# Shaping a nanobody interface with a DUF2384 protein

The nanobody covers a surface of helices and loops on its target, a DUF2384 domain-containing protein from Bacillota. This surface combines a hydrophobic patch with glutamates, arginines, exposed aromatic rings and loop backbone available for hydrogen bonding.

Target sequence: MNNEELKHKIHSMASSTLTEEIYISPVGLLMKIGVLSAKDYEDWRCGRVPYLEKVCKANLRKLSFIMKELRAYALENQLKPSWTAYNRWGVKGKKIPLRFSKSGDALIEKAYATHYVANTANNVR

Starting nanobody: EVQLVESGGGVVQPGRSLRLSCAASGFTFSLYFMHWVRQAPGKGLEWIGNIKSGSTIDYNPSLKSLVTISRDDSTNTLYLQMNSLRAEDTAIYYCARDERPIFGDGPDVPAYWGKGTLVTVSS

The two are predicted to dock like this:
């Protein structure tokens, strides 16, 4: 899949997400476009793998492109960025933050954890 | 549209086991936490548990030894296995989809409900 085809798929899947939900998550988009399986997401959320990108079915250059295109879509559609926590499932009492990227770079980590929220009550329905 | 259809209810004798099913359609099943909830006659709703993905399950502590929740994302089906049934397990059993998809942290809120299936435990 070339970058232009991938761009169209990203925008299509993002638009489709907003027909059901009030926000788009980068991780959810990765699943919708087939880069991340439900099983690998579970393994990551349960702390069985060290970082999300390790189980993504795309190289880091393609992942960076996907993230850039999602941010562009969000800006074009006036979605509001909203950081949310991703902590390890199955741990009582304490919160253990999960790692997204191979590098651990703070900007990349923040980008993966940023949901893009549809603005207005008319999108709640 | 979200549709949830429970089945497998009926009259069973005390001490027996029963497996309930919930057929889901109208949404991407694998992206949502699923819940089981029951309501005994004349009582309020009692949360049984939820399942985040195939192996990550939270149970109501008072029911944990009595029930097992599972899901099959390939057939869009949620299951509740109940063992050693007692008269007090007589209830309408509902499956429910969580309000939000499985991404990010947040509260677990059953929001879209099936019609329920009646289980009557009677000798």
């Amino acid at each position: 899949m070339n970058n232009e085809e991938l761009k169209h798929k990203i925008h299509s899947m993002a638009s489709s997400t907003l027909t059901e939900e009030i926000y788009i998550s980068p991780v959810g988009l990765l699943m919708k476009i087939g880069v991340l399986s439900a099983k690998d997401y579970e393994d990551w959320r349960c702390g069985r793998v060290p970082y999300l990108e390790k189980v993504c079915k795309a190289n880091l250059r393609k992942l960076s492109f996907i993230m850039k295109e999602l941010r562009a879509y969000a800006l074009e559609n006036q979605l509001k960025p909203s950081w949310t926590a991703y902590n390890r499932w199955g741990v009582k009492g304490k919160k253990i933050p999960l790692r997204f990227s191979k590098s651990g770079d703070a900007l990349i980590e923040k980008a993966y954890a940023t949901h893009y929220v549809a603005n207005t009550a008319n999108n709640v329905r | 549209e979200v549709q949830l259809v429970e089945s497998g209810g009926g009259v069973v004798q005390p001490g027996r086991s029963l497996r309930l099913s919930c057929a889901a359609s109208g949404f991407t099943f694998s992206l949502y936490f699923m819940h089981w909830v029951r309501q005994a006659p004349g009582k309020g709703l009692e949360w049984i548990g939820n399942i985040k993905s195939g192996s990550t399950i939270d149970y109501n502590p008072s029911l944990k030894s009595l029930v097992t929740i599972s899901r099959d994302d390939s057939t869009n089906t949620l299951y509740l296995q109940m063992n050693s049934l007692r008269a007090e397990d007589t209830a309408i059993y509902y499956c429910a989809r969580d309000e939000r998809p499985i991404f990010g942290d947040g509260p677990d809120v059953p929001a879209y409900w099936g019609k329920g299936t009646l289980v009557t435990v009677s000798s």

Numbering runs sequentially along each chain and follows no antibody scheme. All structures and binding effects here are computed predictions rather than laboratory measurements. Each trial modifies the incumbent, meaning the best design so far, and is compared with it.

## Trial 1: L31S/T56N

L31S/T56N versus the incumbent: a large predicted advantage to the incumbent. In the starting design, CDR1 residue L31 rests against target M31, while CDR2 residue T56 hydrogen-bonds to target E42 and touches target W89. The variant yields no reliable bound structure, so its contacts cannot be assessed.

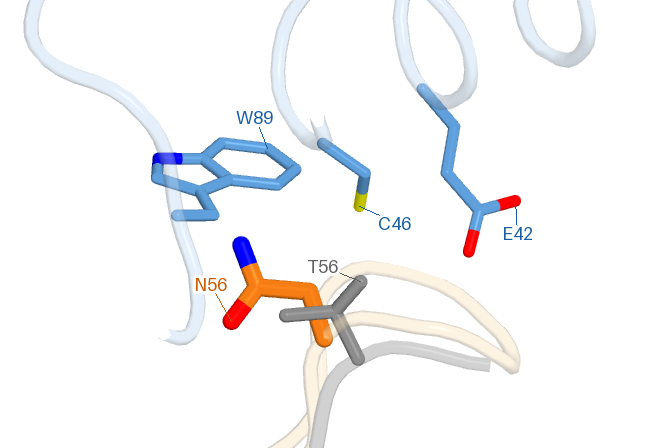
T56N near target E42, C46 and W89, with the variant overlaid on the earlier pose, the old side chain gray, the new one orange and target residues blue. In every panel, a dashed line is a polar contact in that particular model; the text goes by what most predictions agree on, which may be fewer bonds.

## Trial 2: L31S/P110L

Predicted binding under L31S/P110L is severely impaired, again without a dependable pose. Serine may be too small and polar to replace leucine against target M31. However, although binder P110 makes no steady target contact, replacing it could also reshape CDR3.

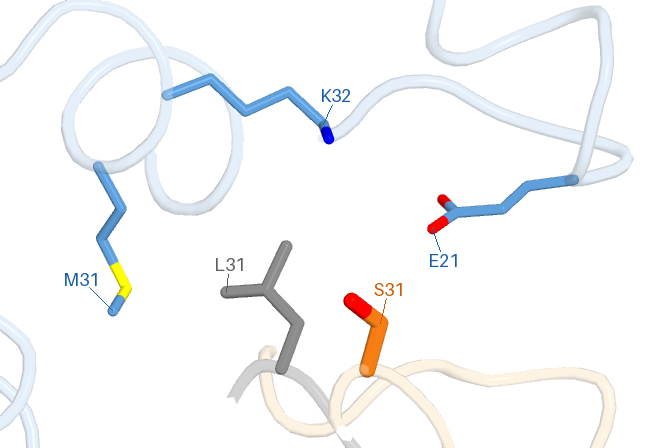
L31S beside target E21, M31 and K32.

## Trial 3: Y32H/F33L/S55A

The takeaway for Y32H/F33L/S55A: predicted binding deteriorates sharply. In the incumbent, Y32 hydrogen-bonds to target E21, F33 lies against target W89, and S55 hydrogen-bonds to target E42 and R48. The variant cannot be placed confidently, perhaps because all three positions are disturbed together.

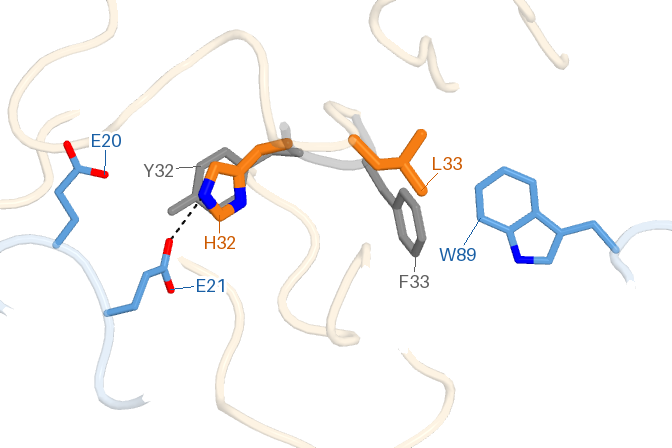
Y32H/F33L with target E20, E21 and W89.

## Trial 4: L31F

Setting L31F against the incumbent, the prediction strongly favors the incumbent. Phenylalanine retains the hydrophobic character that leucine presents to target M31, yet no trustworthy pose emerges to explain the loss. The starting design stays.

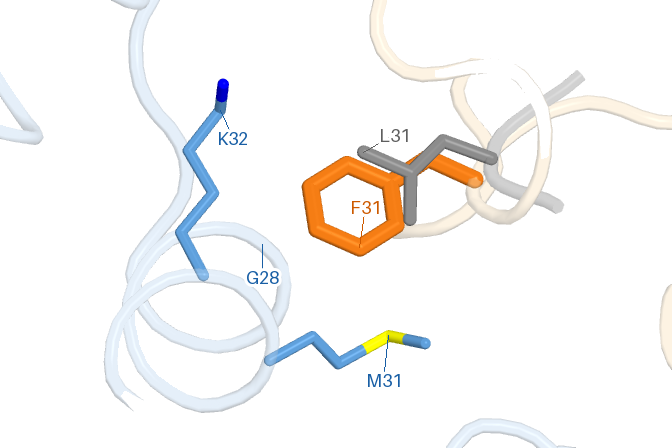
L31F near target G28, M31 and K32.

## Trial 5: E99K

With E99K, predicted binding is improved, and the variant becomes the incumbent. Neither side chain at this CDR3 position steadily touches the target, so direct contact does not explain the gain. Reversing the charge may ease longer-range repulsion from target glutamates.

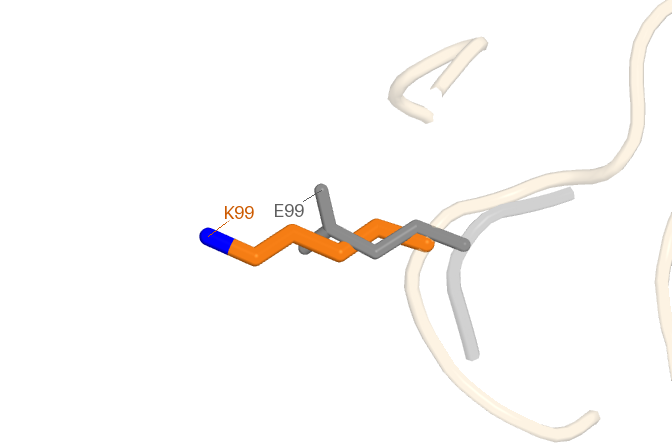
E99K, with no target residue close enough to draw.

## Trial 6: T28N/S53K/T56M

For T28N/S53K/T56M, modelled binding deteriorates. The binder loses the hydrogen bond from T28 to target E20 and the one from S53 to target E42. Its new K53 touches target E42 and W89, and M56 reaches target W89 and G90, but this packing apparently does not compensate.

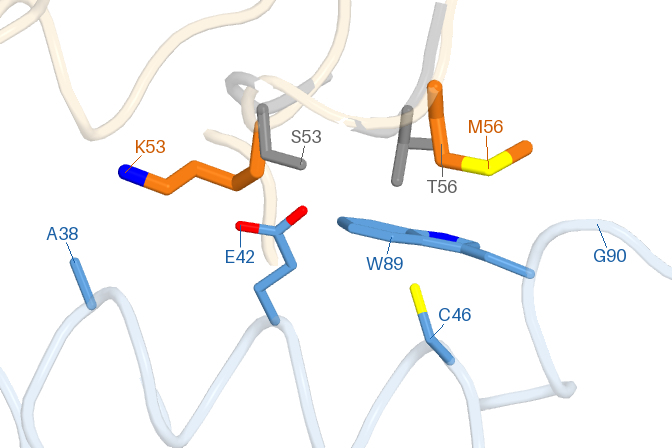
S53K/T56M among target A38, E42, C46, W89 and G90.

## Trial 7: G54R/T56F/P101G

G54R/T56F/P101G versus the incumbent: predicted advantage to the incumbent. Binder R54 finds no steady partner, while F56 lies against target W89 and G90. Removing the P101 ring sacrifices packing against target E21 and most contact with target Y23. A backbone hydrogen bond to that tyrosine also shifts from binder F103 to R100, suggesting that CDR3 rearranges.

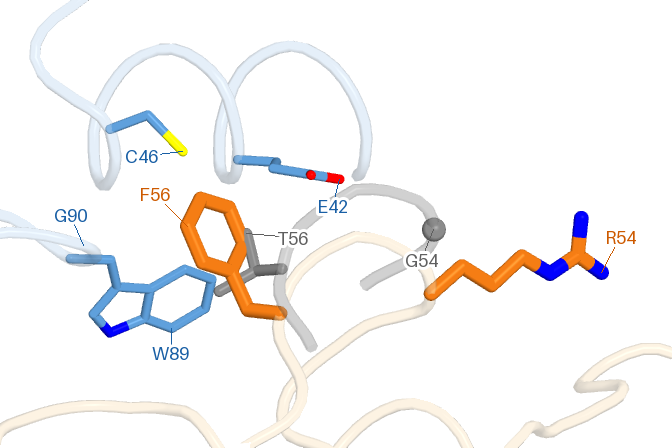
G54R/T56F with target E42, C46, W89 and G90.

## Trial 8: L31F/S53G/G106Y

Binding under L31F/S53G/G106Y is predicted to improve, and all three substitutions carry forward. Where binder G106 had no steady contact, tyrosine packs against target Y23, T84 and H115 and hydrogen-bonds to the latter two. Binder F31 touches target K32 as well as M31. S53G gives up a hydrogen bond to target E42, but the neighboring G54 backbone gains one, and binder S55 gains one to target R48.

The tyrosine is a plausible contributor, though its effect is not isolated. L31F fared badly alone in the starting design, so its effect may depend on its surroundings.

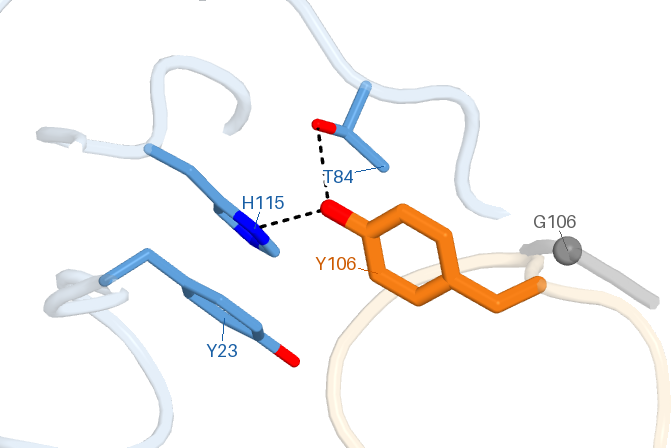
G106Y beside target Y23, T84 and H115.

## Trial 9: D98N/D108S

The takeaway for D98N/D108S: predicted binding improves, giving a new incumbent. Neither position contacts the target steadily before or after, although binder F103 regains packing against target S25 that was lost in trial 8. As with E99K, shedding negative charge from CDR3 may help electrostatically or by adjusting the loop's shape.

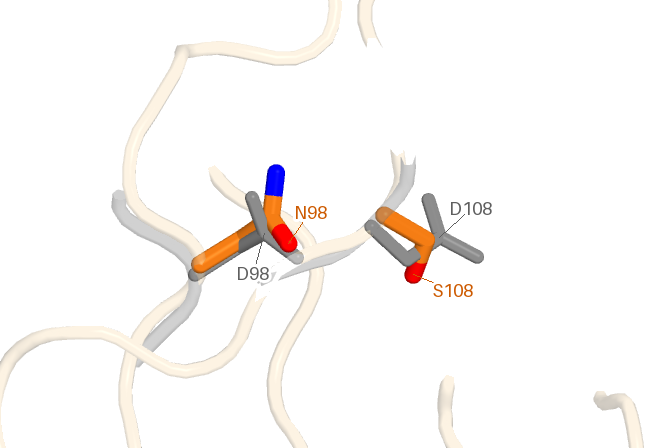
D98N/D108S, with no target residue near enough to show.

## Trial 10: K52W/T56Y

Between K52W/T56Y and the incumbent, the computed advantage goes to the incumbent. Binder W52 extends its packing beyond target W89 to A38, Y41 and E42. Meanwhile, binder positions 54 and 56 lose their hydrogen bonds to target E42, which may matter more than the added aromatic surface.

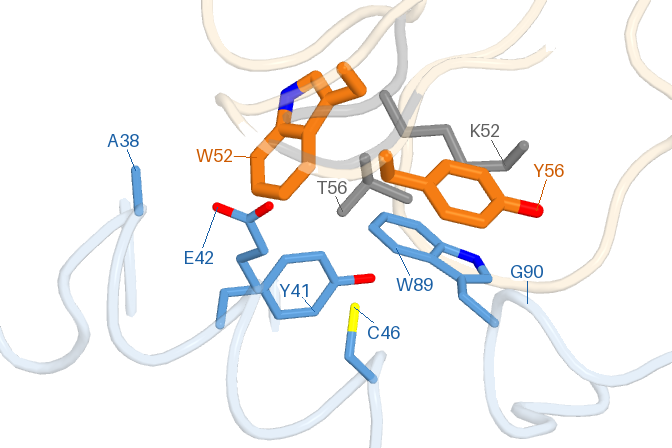
K52W/T56Y among target A38, Y41, E42 and W89.

## Trial 11: G104F

Modelled binding under G104F is greatly impaired. The phenylalanine reaches target Y23 and H115, but glycine's backbone hydrogen bond to target Y86 disappears. Binder F103 also loses its backbone bond to target Y23, and binder Y32 and P101 stop packing against target E21. The ring probably displaces the loop.

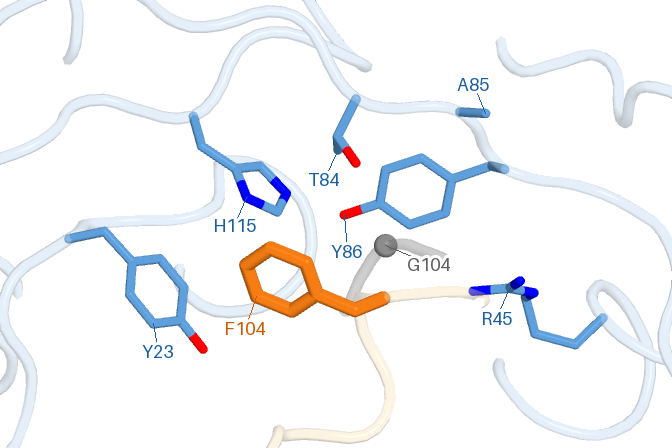
G104F near target Y23, Y86 and H115.

## Trial 12: K52M/T56F

For K52M/T56F, predicted binding deteriorates. Binder M52 touches target W89, as lysine did. Binder F56 keeps its backbone bond to target E42 and packs against target C46, W89 and G90, but has no hydroxyl for threonine's side-chain bond. With the bond from binder G54 also gone, a thinner network around target E42 is a likely cause.

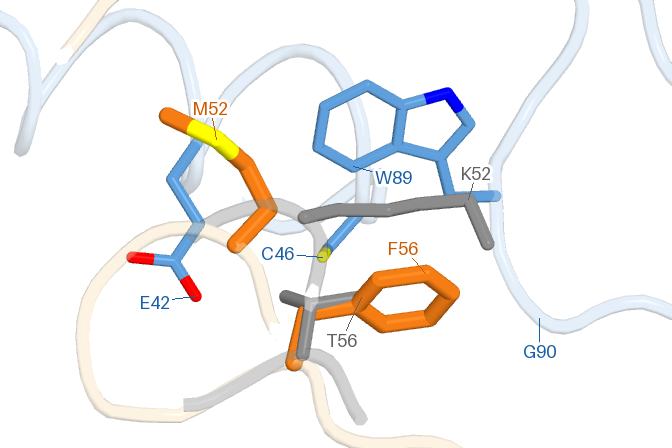
K52M/T56F with target E42, C46, W89 and G90.

## Trial 13: Y32N/G53K/I102Q

Y32N/G53K/I102Q versus the incumbent: the incumbent is predicted to bind better. The shorter N32 only grazes target E21, losing tyrosine's hydrogen bond. Binder K53 leans on target E42, while G54 loses its bond to that glutamate. Binder Q102 preserves isoleucine's contacts, so the visible losses lie in CDR1 and CDR2.

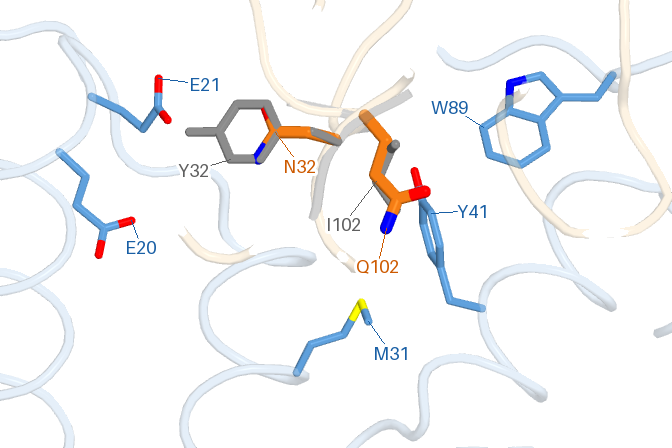
Y32N/I102Q among target E20, E21, M31, Y41 and W89.

## Trial 14: G53H/D105Q

Under G53H/D105Q, expected binding is heavily impaired. Binder D105 forms a salt bridge with target R45 and hydrogen-bonds to target A85 and N87. Neutral glutamine reduces the salt bridge to a hydrogen bond and loses the bond to the N87 side chain. Binder H53 packs against target A38 and E42, while binder G54 again loses its bond. The missing charge pair is a reasonable suspect, but either substitution could contribute.

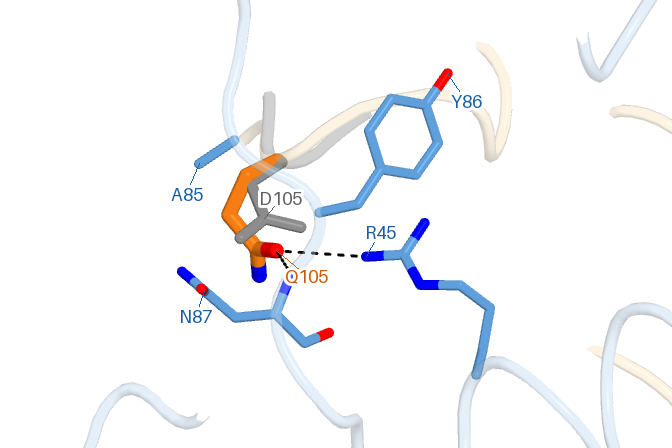
D105Q beside target R45, A85, Y86 and N87.

## Trial 15: G104V

The takeaway for G104V: computed binding deteriorates steeply. Valine merely brushes target Y23, T84 and H115. The backbone bond to target Y86 moves to binder F103, which loses its bond to target Y23, and binder D105 loses its bond to target A85. Together with G104F, this suggests that the loop needs glycine's small size or backbone freedom.

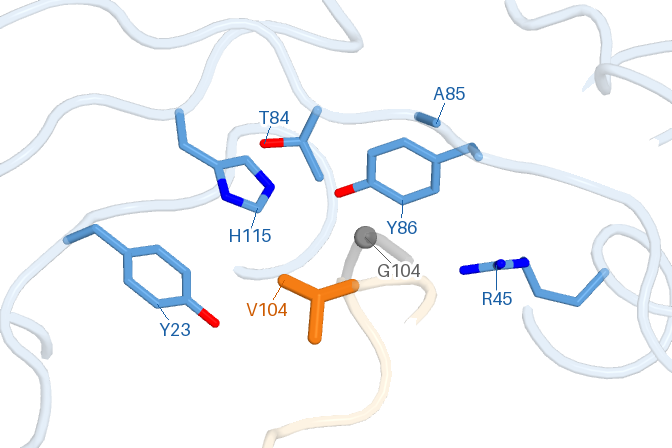
G104V near target Y23, T84, A85, Y86 and H115.

## Trial 16: F31Y/T56N/Y106S

Comparing F31Y/T56N/Y106S with the incumbent, the prediction favors the incumbent. Binder Y31 retains contact with target M31 but not K32, and binder N56 loses the hydrogen bonds to target E42. Binder S106 scarcely reaches target Y23 and no longer engages H115. Any of these losses could matter.

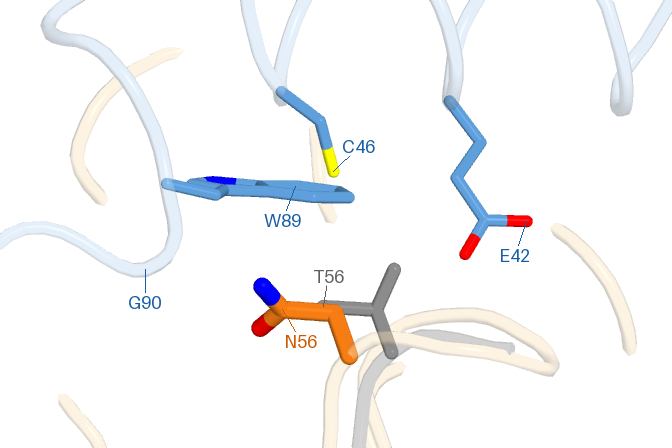
T56N with target E42, C46, W89 and G90.

## The resulting design

The best design comes from trial 9 and carries L31F/S53G/D98N/E99K/G106Y/D108S. It is predicted to bind far better than the starting nanobody, and its interface is modelled with confidence.

Final nanobody: EVQLVESGGGVVQPGRSLRLSCAASGFTFSFYFMHWVRQAPGKGLEWIGNIKGGSTIDYNPSLKSLVTISRDDSTNTLYLQMNSLRAEDTAIYYCARNKRPIFGDYPSVPAYWGKGTLVTVSS

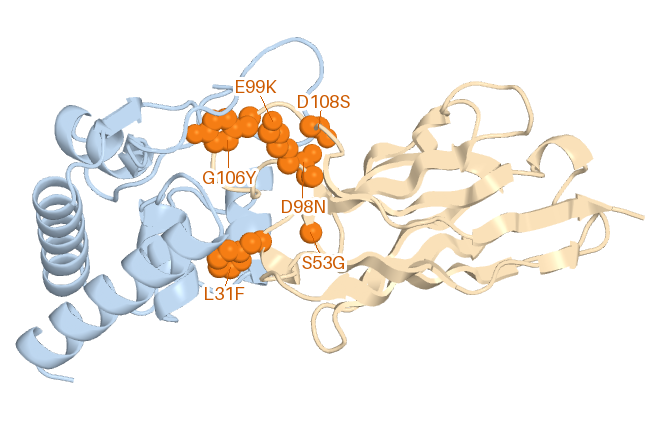
The final complex, with the target pale blue, the binder pale orange and side chains that differ from the start as orange spheres.

## What this target wants

The predictions favor an interface centered on CDR3. Binder P101 and I102 supply nonpolar packing, and aromatic F103 covers target S25, V27, G28, M31 and Y41. The preferred loop continues with glycine at 104, aspartate at 105 facing target R45, and tyrosine at 106 against target Y23 and H115. Less negative charge is favored at the noncontacting binder positions 98, 99 and 108.

Around that center, the favored CDR1 offers hydroxyls from T28 and Y32 to target E20 and E21, and hydrophobic side chains at 31 and 33 to target M31 and W89. CDR2 does best with glycines and small hydroxyl-bearing residues at 53 through 56, which surround target E42 with hydrogen bonds.

The clearest thing to avoid is a bulky or branched side chain at binder position 104. On the less specific evidence of combined substitutions, the predictions also discourage neutralizing binder D105, shortening binder Y32, or trading CDR2 hydrogen bonds for bulk.